The target is the gliding motility lipoprotein GldH from Bacteroidota.

Target sequence: MTNFLRLFFVVIGISLFSCDKNRVYDTYQTVPLVGWHKDSVMSFNLKNVDTITNYNLFINLRADQNYPYNNLFLETTISFPYGKEIVDTLEYKMAHPDGRLLGQGTGSLKESKLWLREEVRFPEQGQYTLKIKQLMRAQGEIEPLEYLPGITEIGVRIEQVTP

Starting nanobody, numbered sequentially along its chain: QVQLQESGGGLVQAGGSLRLSCAASGRTDEIQAMGWFRQAPGKEREFVAAIDFIFEAIKYVDSVKGRFTISRDNSKNTVYLEMNSLKPEDTAVYYCGASTGNLRNLRQLKGYKYWGQGTQVTVSS

Here is the predicted structure of the unmutated complex.
């Protein structure tokens, strides 16, 4: 009994120390209560990356029950130190078929970790910038959605990939 | 538009080596990734190896790790697949694919918009 109980506590202790050690960047920016304006760019200066390690890149977001859509369209711009810019449009699912928000959390606030890129390198030495803006449009409307409600925070997370 | 031309296939005995080449032409400035896929008779096309031109990431399917090497030349318009220690189960038509869009994961067949004609690799026992 005593030796088994000691082994059990050691295993639990190791599990508790094995949290989030692959994180190298994890930063949020707050979205104003009025909503995420169509011209508002959330800009992230990426840090703690080298040119030889593989990384996983994520967009994190926090949403409340005021988010009224089943999807989210984002534009990302990645600016490289030597001047290259890569612009992409991304679509993410935000809700179950019944309208309940996806993501983790108890109560009204849900956190989602959205894949951006898997197992990539940062091959240029210097400062990278990741910019994110919302591209939502009301269904069938010509005009862009001026203020997107229900997103409270948007963030960028980078994890290193261990061999 | 992008055109891809594979070469370097052939017949080889088990344990042998081949080097495949894929030359891209046309609007090559739009290419963000290139990869090798293979299709054995009666099977679906499967991922083999890929390289990301933007972030310079390289990926392999587990069954070829340590045996195959993907590389890109200095011109950035040609990728190679160096295949060593070939096995009969490597027998397939090898296709080169290229993507001009964001790929979350280089292994995803759907993200490759442009394809070459394929080159046959046959590994005899």
């Amino acid at each position: 009994m005593t030796n088994f109980l000691r082994l059990f506590f050691v295993v639990i202790g190791i599990s508790l120390f094995s949290c989030d050690k692959n994180r190298v960047y994890d930063t949020y920016q707050t979205v104003p209560l009025v909503g995420w304006h169509k011209d508002s760019v959330m800009s992230f200066n990426l840090k703690n990356v080298d040119t030889i390690t593989n990384y996983n890149l994520f967009i994190n977001l926090r949403a409340d029950q005021n988010y009224p859509y089943n999807n989210l369209f984002l534009e990302t711009t990645i600016s490289f130190p030597y001047g290259k810019e890569i612009v992409d449009t991304l679509e993410y699912k935000m809700a179950h078929p019944d309208g309940r928000l996806l993501g983790q959390g108890t109560g009204s606030l849900k956190e989602s970790k959205l894949w951006l890129r898997e197992e990539v390198r940062f091959p240029e030495q210097g400062q990278y910038t990741l910019k994110i803006k919302q591209l939502m449009r009301a269904q069938g409307e010509i005009e862009p959605l001026e203020y997107l409600p229900g997103i409270t925070e948007i963030g960028v997370r980078i994890e290193q990939v261990t061999p | 538009q992008v055109q891809l031309q594979e070469s370097g296939g052939g017949l080889v005995q088990a344990g042998g080596s081949l080097r495949l080449s894929c030359a891209a032409s046309g609007r090559t400035d739009e290419i963000q990734a290139m990869g090798w896929f293979r299709q054995a008779p009666g099977k679906e096309r499967e991922f083999v190896a890929a390289i990301d031109f933007i972030f310079e990431a390289i990926k392999y399917v587990d069954s070829v790790k340590g045996r195959f090497t993907i590389s890109r030349d200095n011109s950035k318009n040609t990728v190679y697949l160096e295949m060593n220690s070939l096995k009969p189960e490597d027998t397939a038509v090898y296709y080169c694919g290229a993507s001009t869009g964001n790929l979350r994961n280089l292994r995803q067949l759907k993200g490759y918009k442009y394809w070459g004609q394929g080159t046959q690799v046959t590994v005899s026992s």

All structures here are computed rather than measured, so read every binding effect as a prediction.

## Variant 1: I54Y

I54Y in the binder is expected to raise affinity for the target greatly. In CDR2, I54 rests against target F80 and I86. Tyrosine keeps both contacts and also reaches target K84, so its larger ring probably covers this mostly nonpolar patch better. Elsewhere, binder N102 trades a hydrogen bond to target R117 for bonds to D88 and T89. This variant becomes the working design.

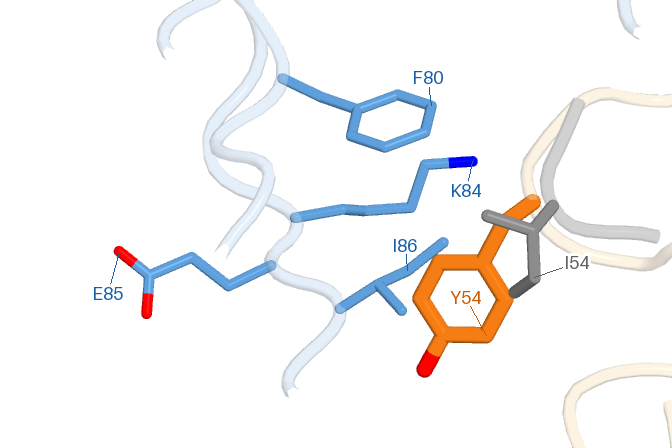
I54Y, with the old side chain in gray, the new one in orange, and target F80, K84, E85 and I86 in blue. Here and below, any dashes link polar atoms that lie close in one sampled model; a bond that most other predictions lack is treated as absent in the text.

## Variant 2: L103Y+N105H

The L103Y+N105H variant, modelled in complex with the target, is seemingly a much weaker binder than the working design. In CDR3, L103 only grazes target R117, and tyrosine finds no lasting contact. N105 hydrogen-bonds to target E118, whereas histidine hardly reaches it. Binder R104 also loses its backbone bond and salt bridge to E118. That loosened grip may explain the drop, though neither mutation can be singled out.

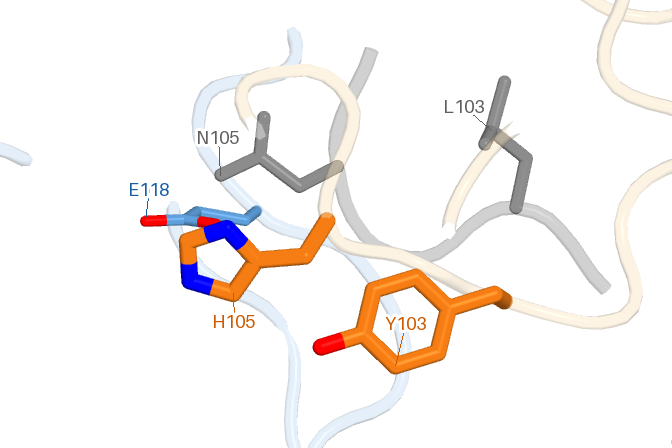
L103Y+N105H beside target E118.

## Variant 3: Q32R

Q32R seems to hurt predicted binding. This CDR1 glutamine merely brushes the target, while arginine bonds to the backbone of target V87 and forms a salt bridge with D88. However, it also approaches the positive target R117, and binder N102 loses its hydrogen bonds to D88 and T89. The new salt bridge apparently costs more than it returns here.

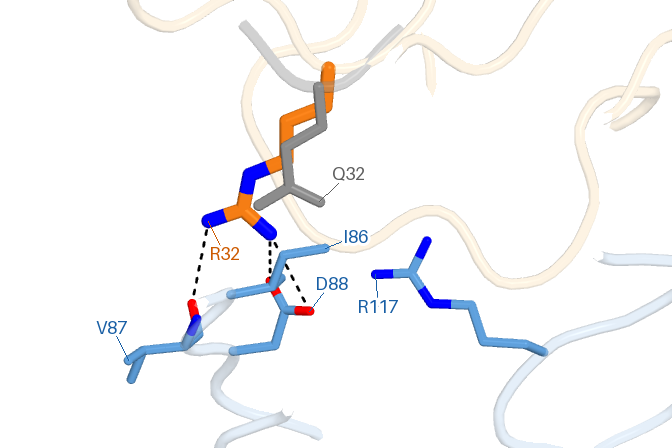
Q32R with target I86, V87, D88 and R117.

## Variant 4: G101R

G101R in the binder's CDR3 is expected to lower affinity. Glycine sits just within reach of target D88, but arginine gains no stable partner. Binder N102 again loses its bonds to target D88 and T89, and binder K59 loses its salt bridge to E119. Glycine may permit a loop shape that arginine disturbs.

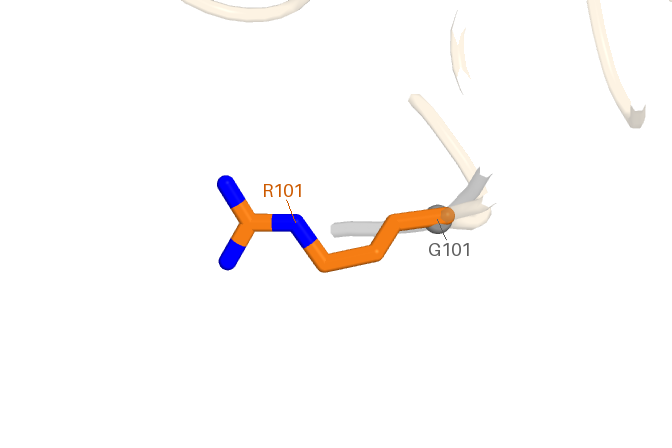
G101R, with the old binder laid onto the new pose.

## Variant 5: F55Y+L103F

In the modelled complex, F55Y+L103F appears to be a weaker binder. In CDR2, F55 nestles among target F80, I86, R117, V120 and R121. Tyrosine keeps these neighbors and adds I78. Binder F103 lies against target R117 and makes a backbone hydrogen bond to it, where leucine scarcely touches. These contacts do not explain the decline.

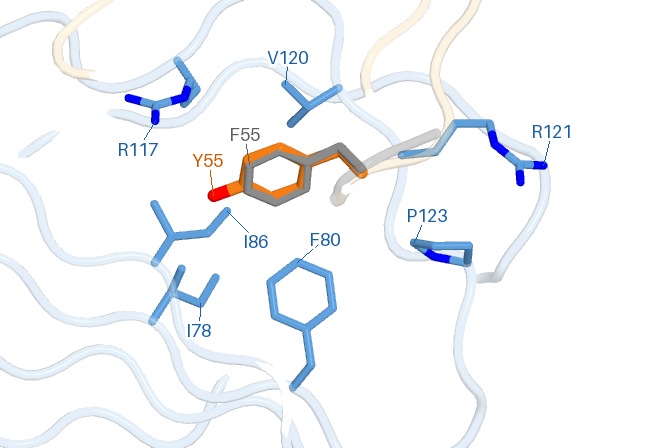
F55Y among target I78, F80, I86, R117, V120, R121 and P123.

## Variant 6: F53A+Y54R

F53A+Y54R seems to hurt predicted binding badly. Two CDR2 rings go at once: F53, which skims target K84, and Y54, which covers F80, K84 and I86. The variant cannot be placed reliably on the target, so its contacts are unknown. Lost aromatic packing and a positive charge near K84 are both plausible causes.

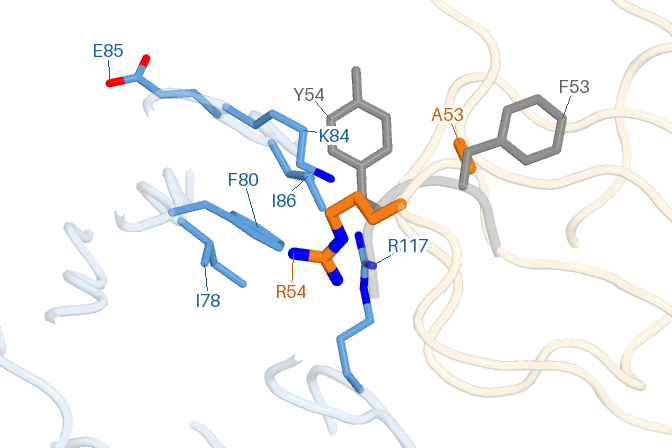
F53A+Y54R laid onto the earlier design's pose, near target F80, K84, E85 and I86.

## Variant 7: Y54Q

Y54Q in the binder is expected to lower affinity sharply. Glutamine retains the contact with target I86 but gives up F80 and K84, and binder N102 reverts to bonding with target R117. Together with I54Y, this suggests that the patch prefers a broad ring to either a smaller aliphatic or a flexible polar side chain.

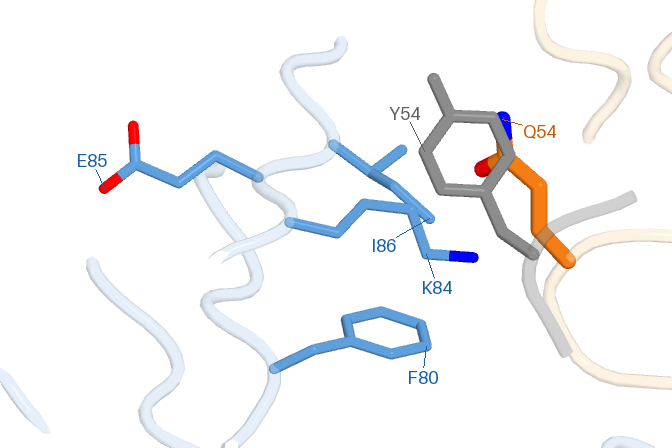
Y54Q with target F80, K84, E85 and I86.

## Variant 8: L103M+R104F

Modelled with the target, the L103M+R104F variant is seemingly a weaker binder. Binder M103 gains a backbone hydrogen bond to target R117. Binder F104 keeps arginine's contact with target W115 and its backbone bond with E118, and adds L116, but it cannot form the salt bridge to E118. The missing charge is a likely cause, although the two mutations are not separated.

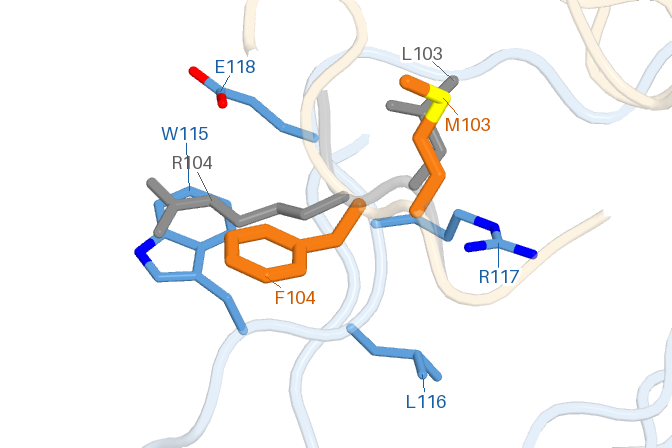
L103M+R104F along target W115, L116, R117 and E118.

## Variant 9: A57S

A57S seems to help predicted binding. This CDR2 alanine makes only glancing contact with target E119. Serine adds a hydroxyl and hydrogen-bonds to the backbone of target R121, probably satisfying an available polar group with little added bulk. The working design now carries I54Y+A57S.

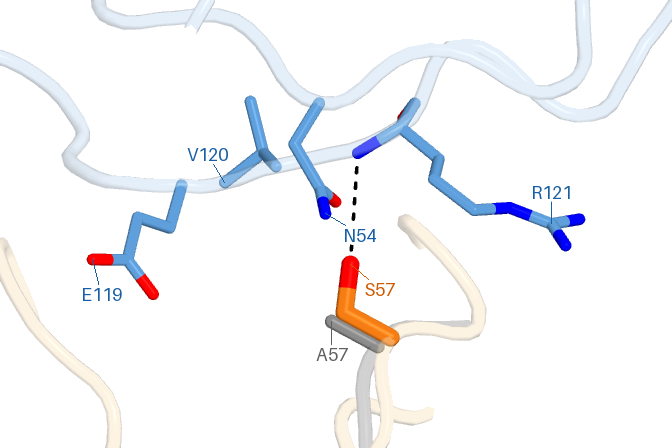
A57S with target N54, E119, V120 and R121.

## Variant 10: R104H+N105L

R104H+N105L in the binder is expected to reduce affinity greatly. Both original residues hold target E118. Histidine instead settles against target L90 and L116, while leucine has no consistent contact, so the pair's salt bridge and hydrogen bonds to E118 disappear. Binder S57 and K59 also lose their links to target R121 and E119. Nonpolar contact appears to be a poor substitute for this polar network.

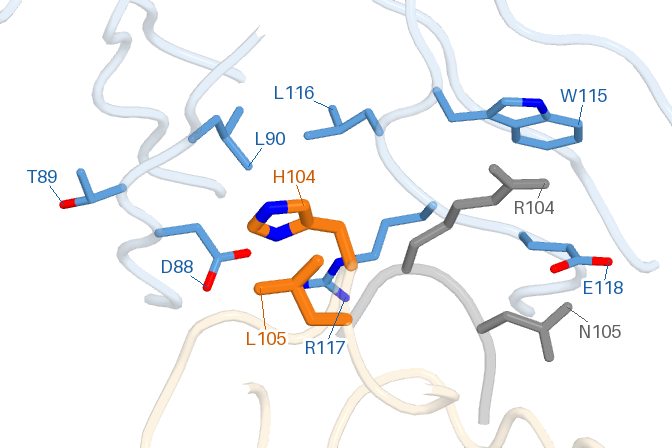
R104H+N105L with target L90, W115, L116, R117 and E118.

## Variant 11: L103D

The modelled L103D variant looks like a far weaker binder. In the current working design, the backbone of L103 hydrogen-bonds to target R117. Aspartate loses that bond and forms no salt bridge, despite its opposite charge. Binder N102 and K59 lose polar contacts too, which suggests that leucine helps by supporting the loop's shape.

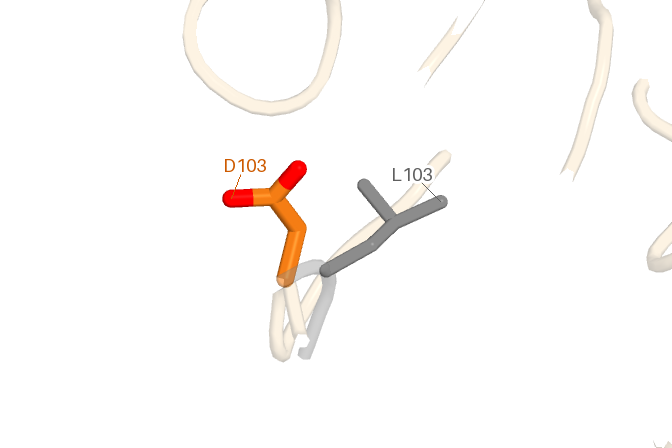
L103D in the binder's CDR3.

## Variant 12: Q32R+N102Y

Q32R+N102Y seems to improve predicted binding. Binder R32 trades glutamine's contact with target I86 for the bond to V87 and the salt bridge with D88, still close to R117. Binder Y102 gives up asparagine's hydrogen bonds to target D88 and T89, but spreads across D88, L90, L116 and R117 and bonds to the L116 backbone.

Recall that Q32R alone disrupts the bonds of N102. Tyrosine does not rely on those bonds, which may let arginine contribute. N102Y is not tested alone, however, so the gain belongs to the pair. Both join the working design.

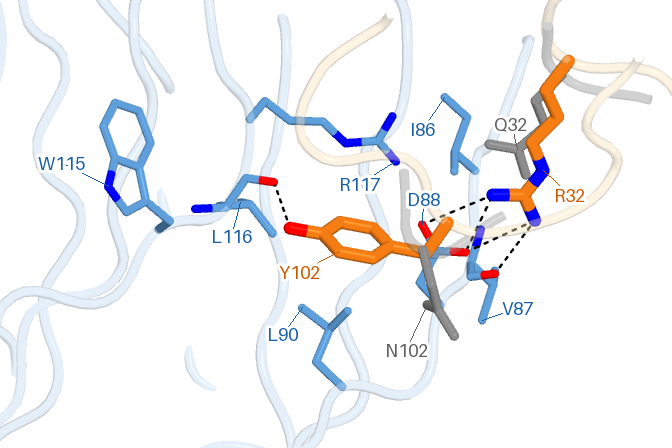
Q32R+N102Y with target V87, D88, L90, L116 and R117.

## Variant 13: K59R+Y102Q

K59R+Y102Q in the binder is expected to lower affinity. In CDR2, K59 now simply leans on target E119, while arginine adds a salt bridge and hydrogen bond there and also bonds to target N54. Binder Q102 keeps the bond to the target L116 backbone but loses tyrosine's packing against L116 and R117. The added polar contacts may not compensate for the missing ring.

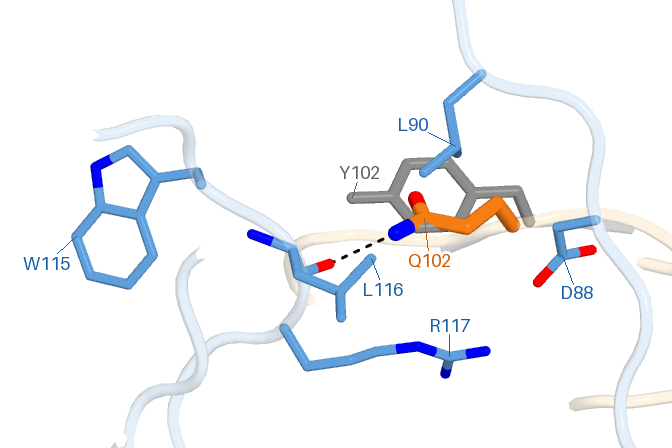
Y102Q with target D88, L90, W115, L116 and R117.

## Variant 14: Y102M+N105R

The Y102M+N105R variant seemingly binds more weakly in the model. Methionine touches the same target residues as tyrosine but lacks its hydrogen bond to L116. Binder R105 replaces asparagine's hydrogen bond to target E118 with a salt bridge, while binder R107 loses its own bridge to E119. Either the lost hydroxyl or crowded positive charges in CDR3 could be responsible.

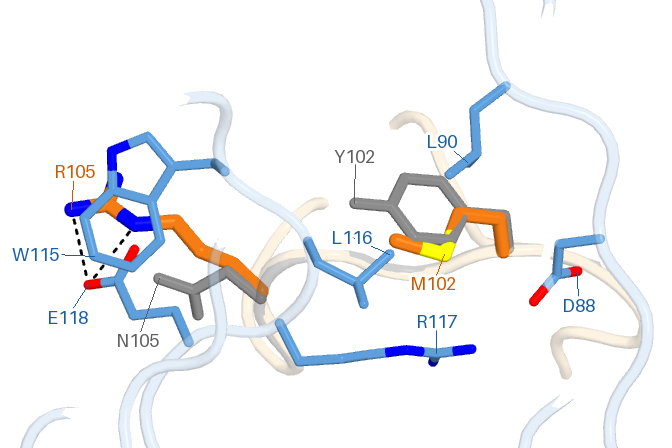
Y102M+N105R with target D88, L90, L116, R117 and E118.

## Variant 15: F55L

F55L seems to hurt predicted binding severely. Leucine still touches target F80, I86, R117 and V120, but exchanges packing against R121 for a backbone hydrogen bond. Binder S57 also loses its bond to R121. The phenyl ring probably fills this site better and may help position the neighboring serine.

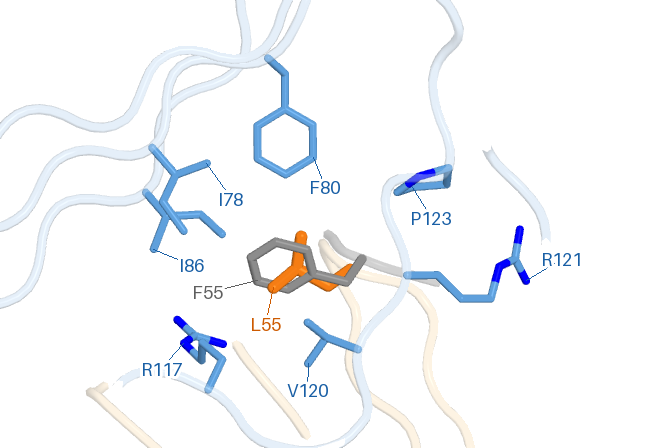
F55L among target I78, F80, I86, R117, V120, R121 and P123.

## What GldH wants from a binder

The best design overall carries Q32R+I54Y+A57S+N102Y. It has a confidently modelled interface and is predicted to bind far better than the starting nanobody.

Final sequence: QVQLQESGGGLVQAGGSLRLSCAASGRTDEIRAMGWFRQAPGKEREFVAAIDFYFESIKYVDSVKGRFTISRDNSKNTVYLEMNSLKPEDTAVYYCGASTGYLRNLRQLKGYKYWGQGTQVTVSS

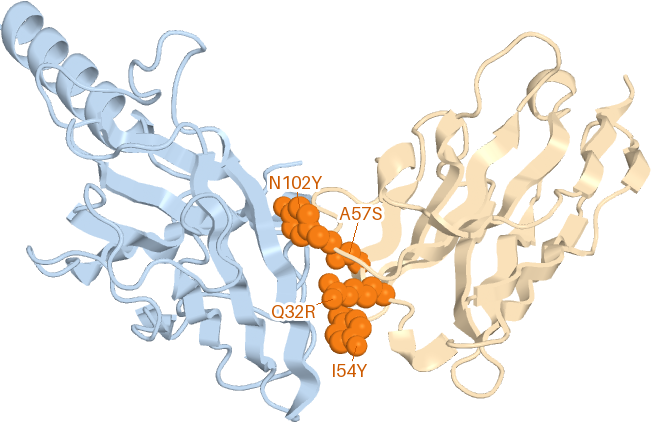
The final complex, with the target in pale blue, the binder in pale orange and side chains that differ from the start as orange spheres.

The predictions favor aromatic rings at three binder positions: Y54 over target F80, K84 and I86, F55 between that patch and target V120 and R121, and Y102 across target L90, L116 and R117, with a hydrogen bond to the L116 backbone.

Around these rings, they favor specific polar partners. Binder S57 offers a small hydroxyl to the target R121 backbone, while binder R104, N105 and R107 engage the acidic patch of target E118 and E119. Binder R32 pairs with target D88, but is favored only alongside Y102. Glycine at 101 and leucine at 103 are best retained despite their sparse contacts.

The predictions argue against replacing the rings with smaller or more flexible side chains, giving up the bonds to target E118, or placing charges that find no partner. Extra contacts alone do not guarantee better predicted binding, so weigh each one against what its neighbors lose.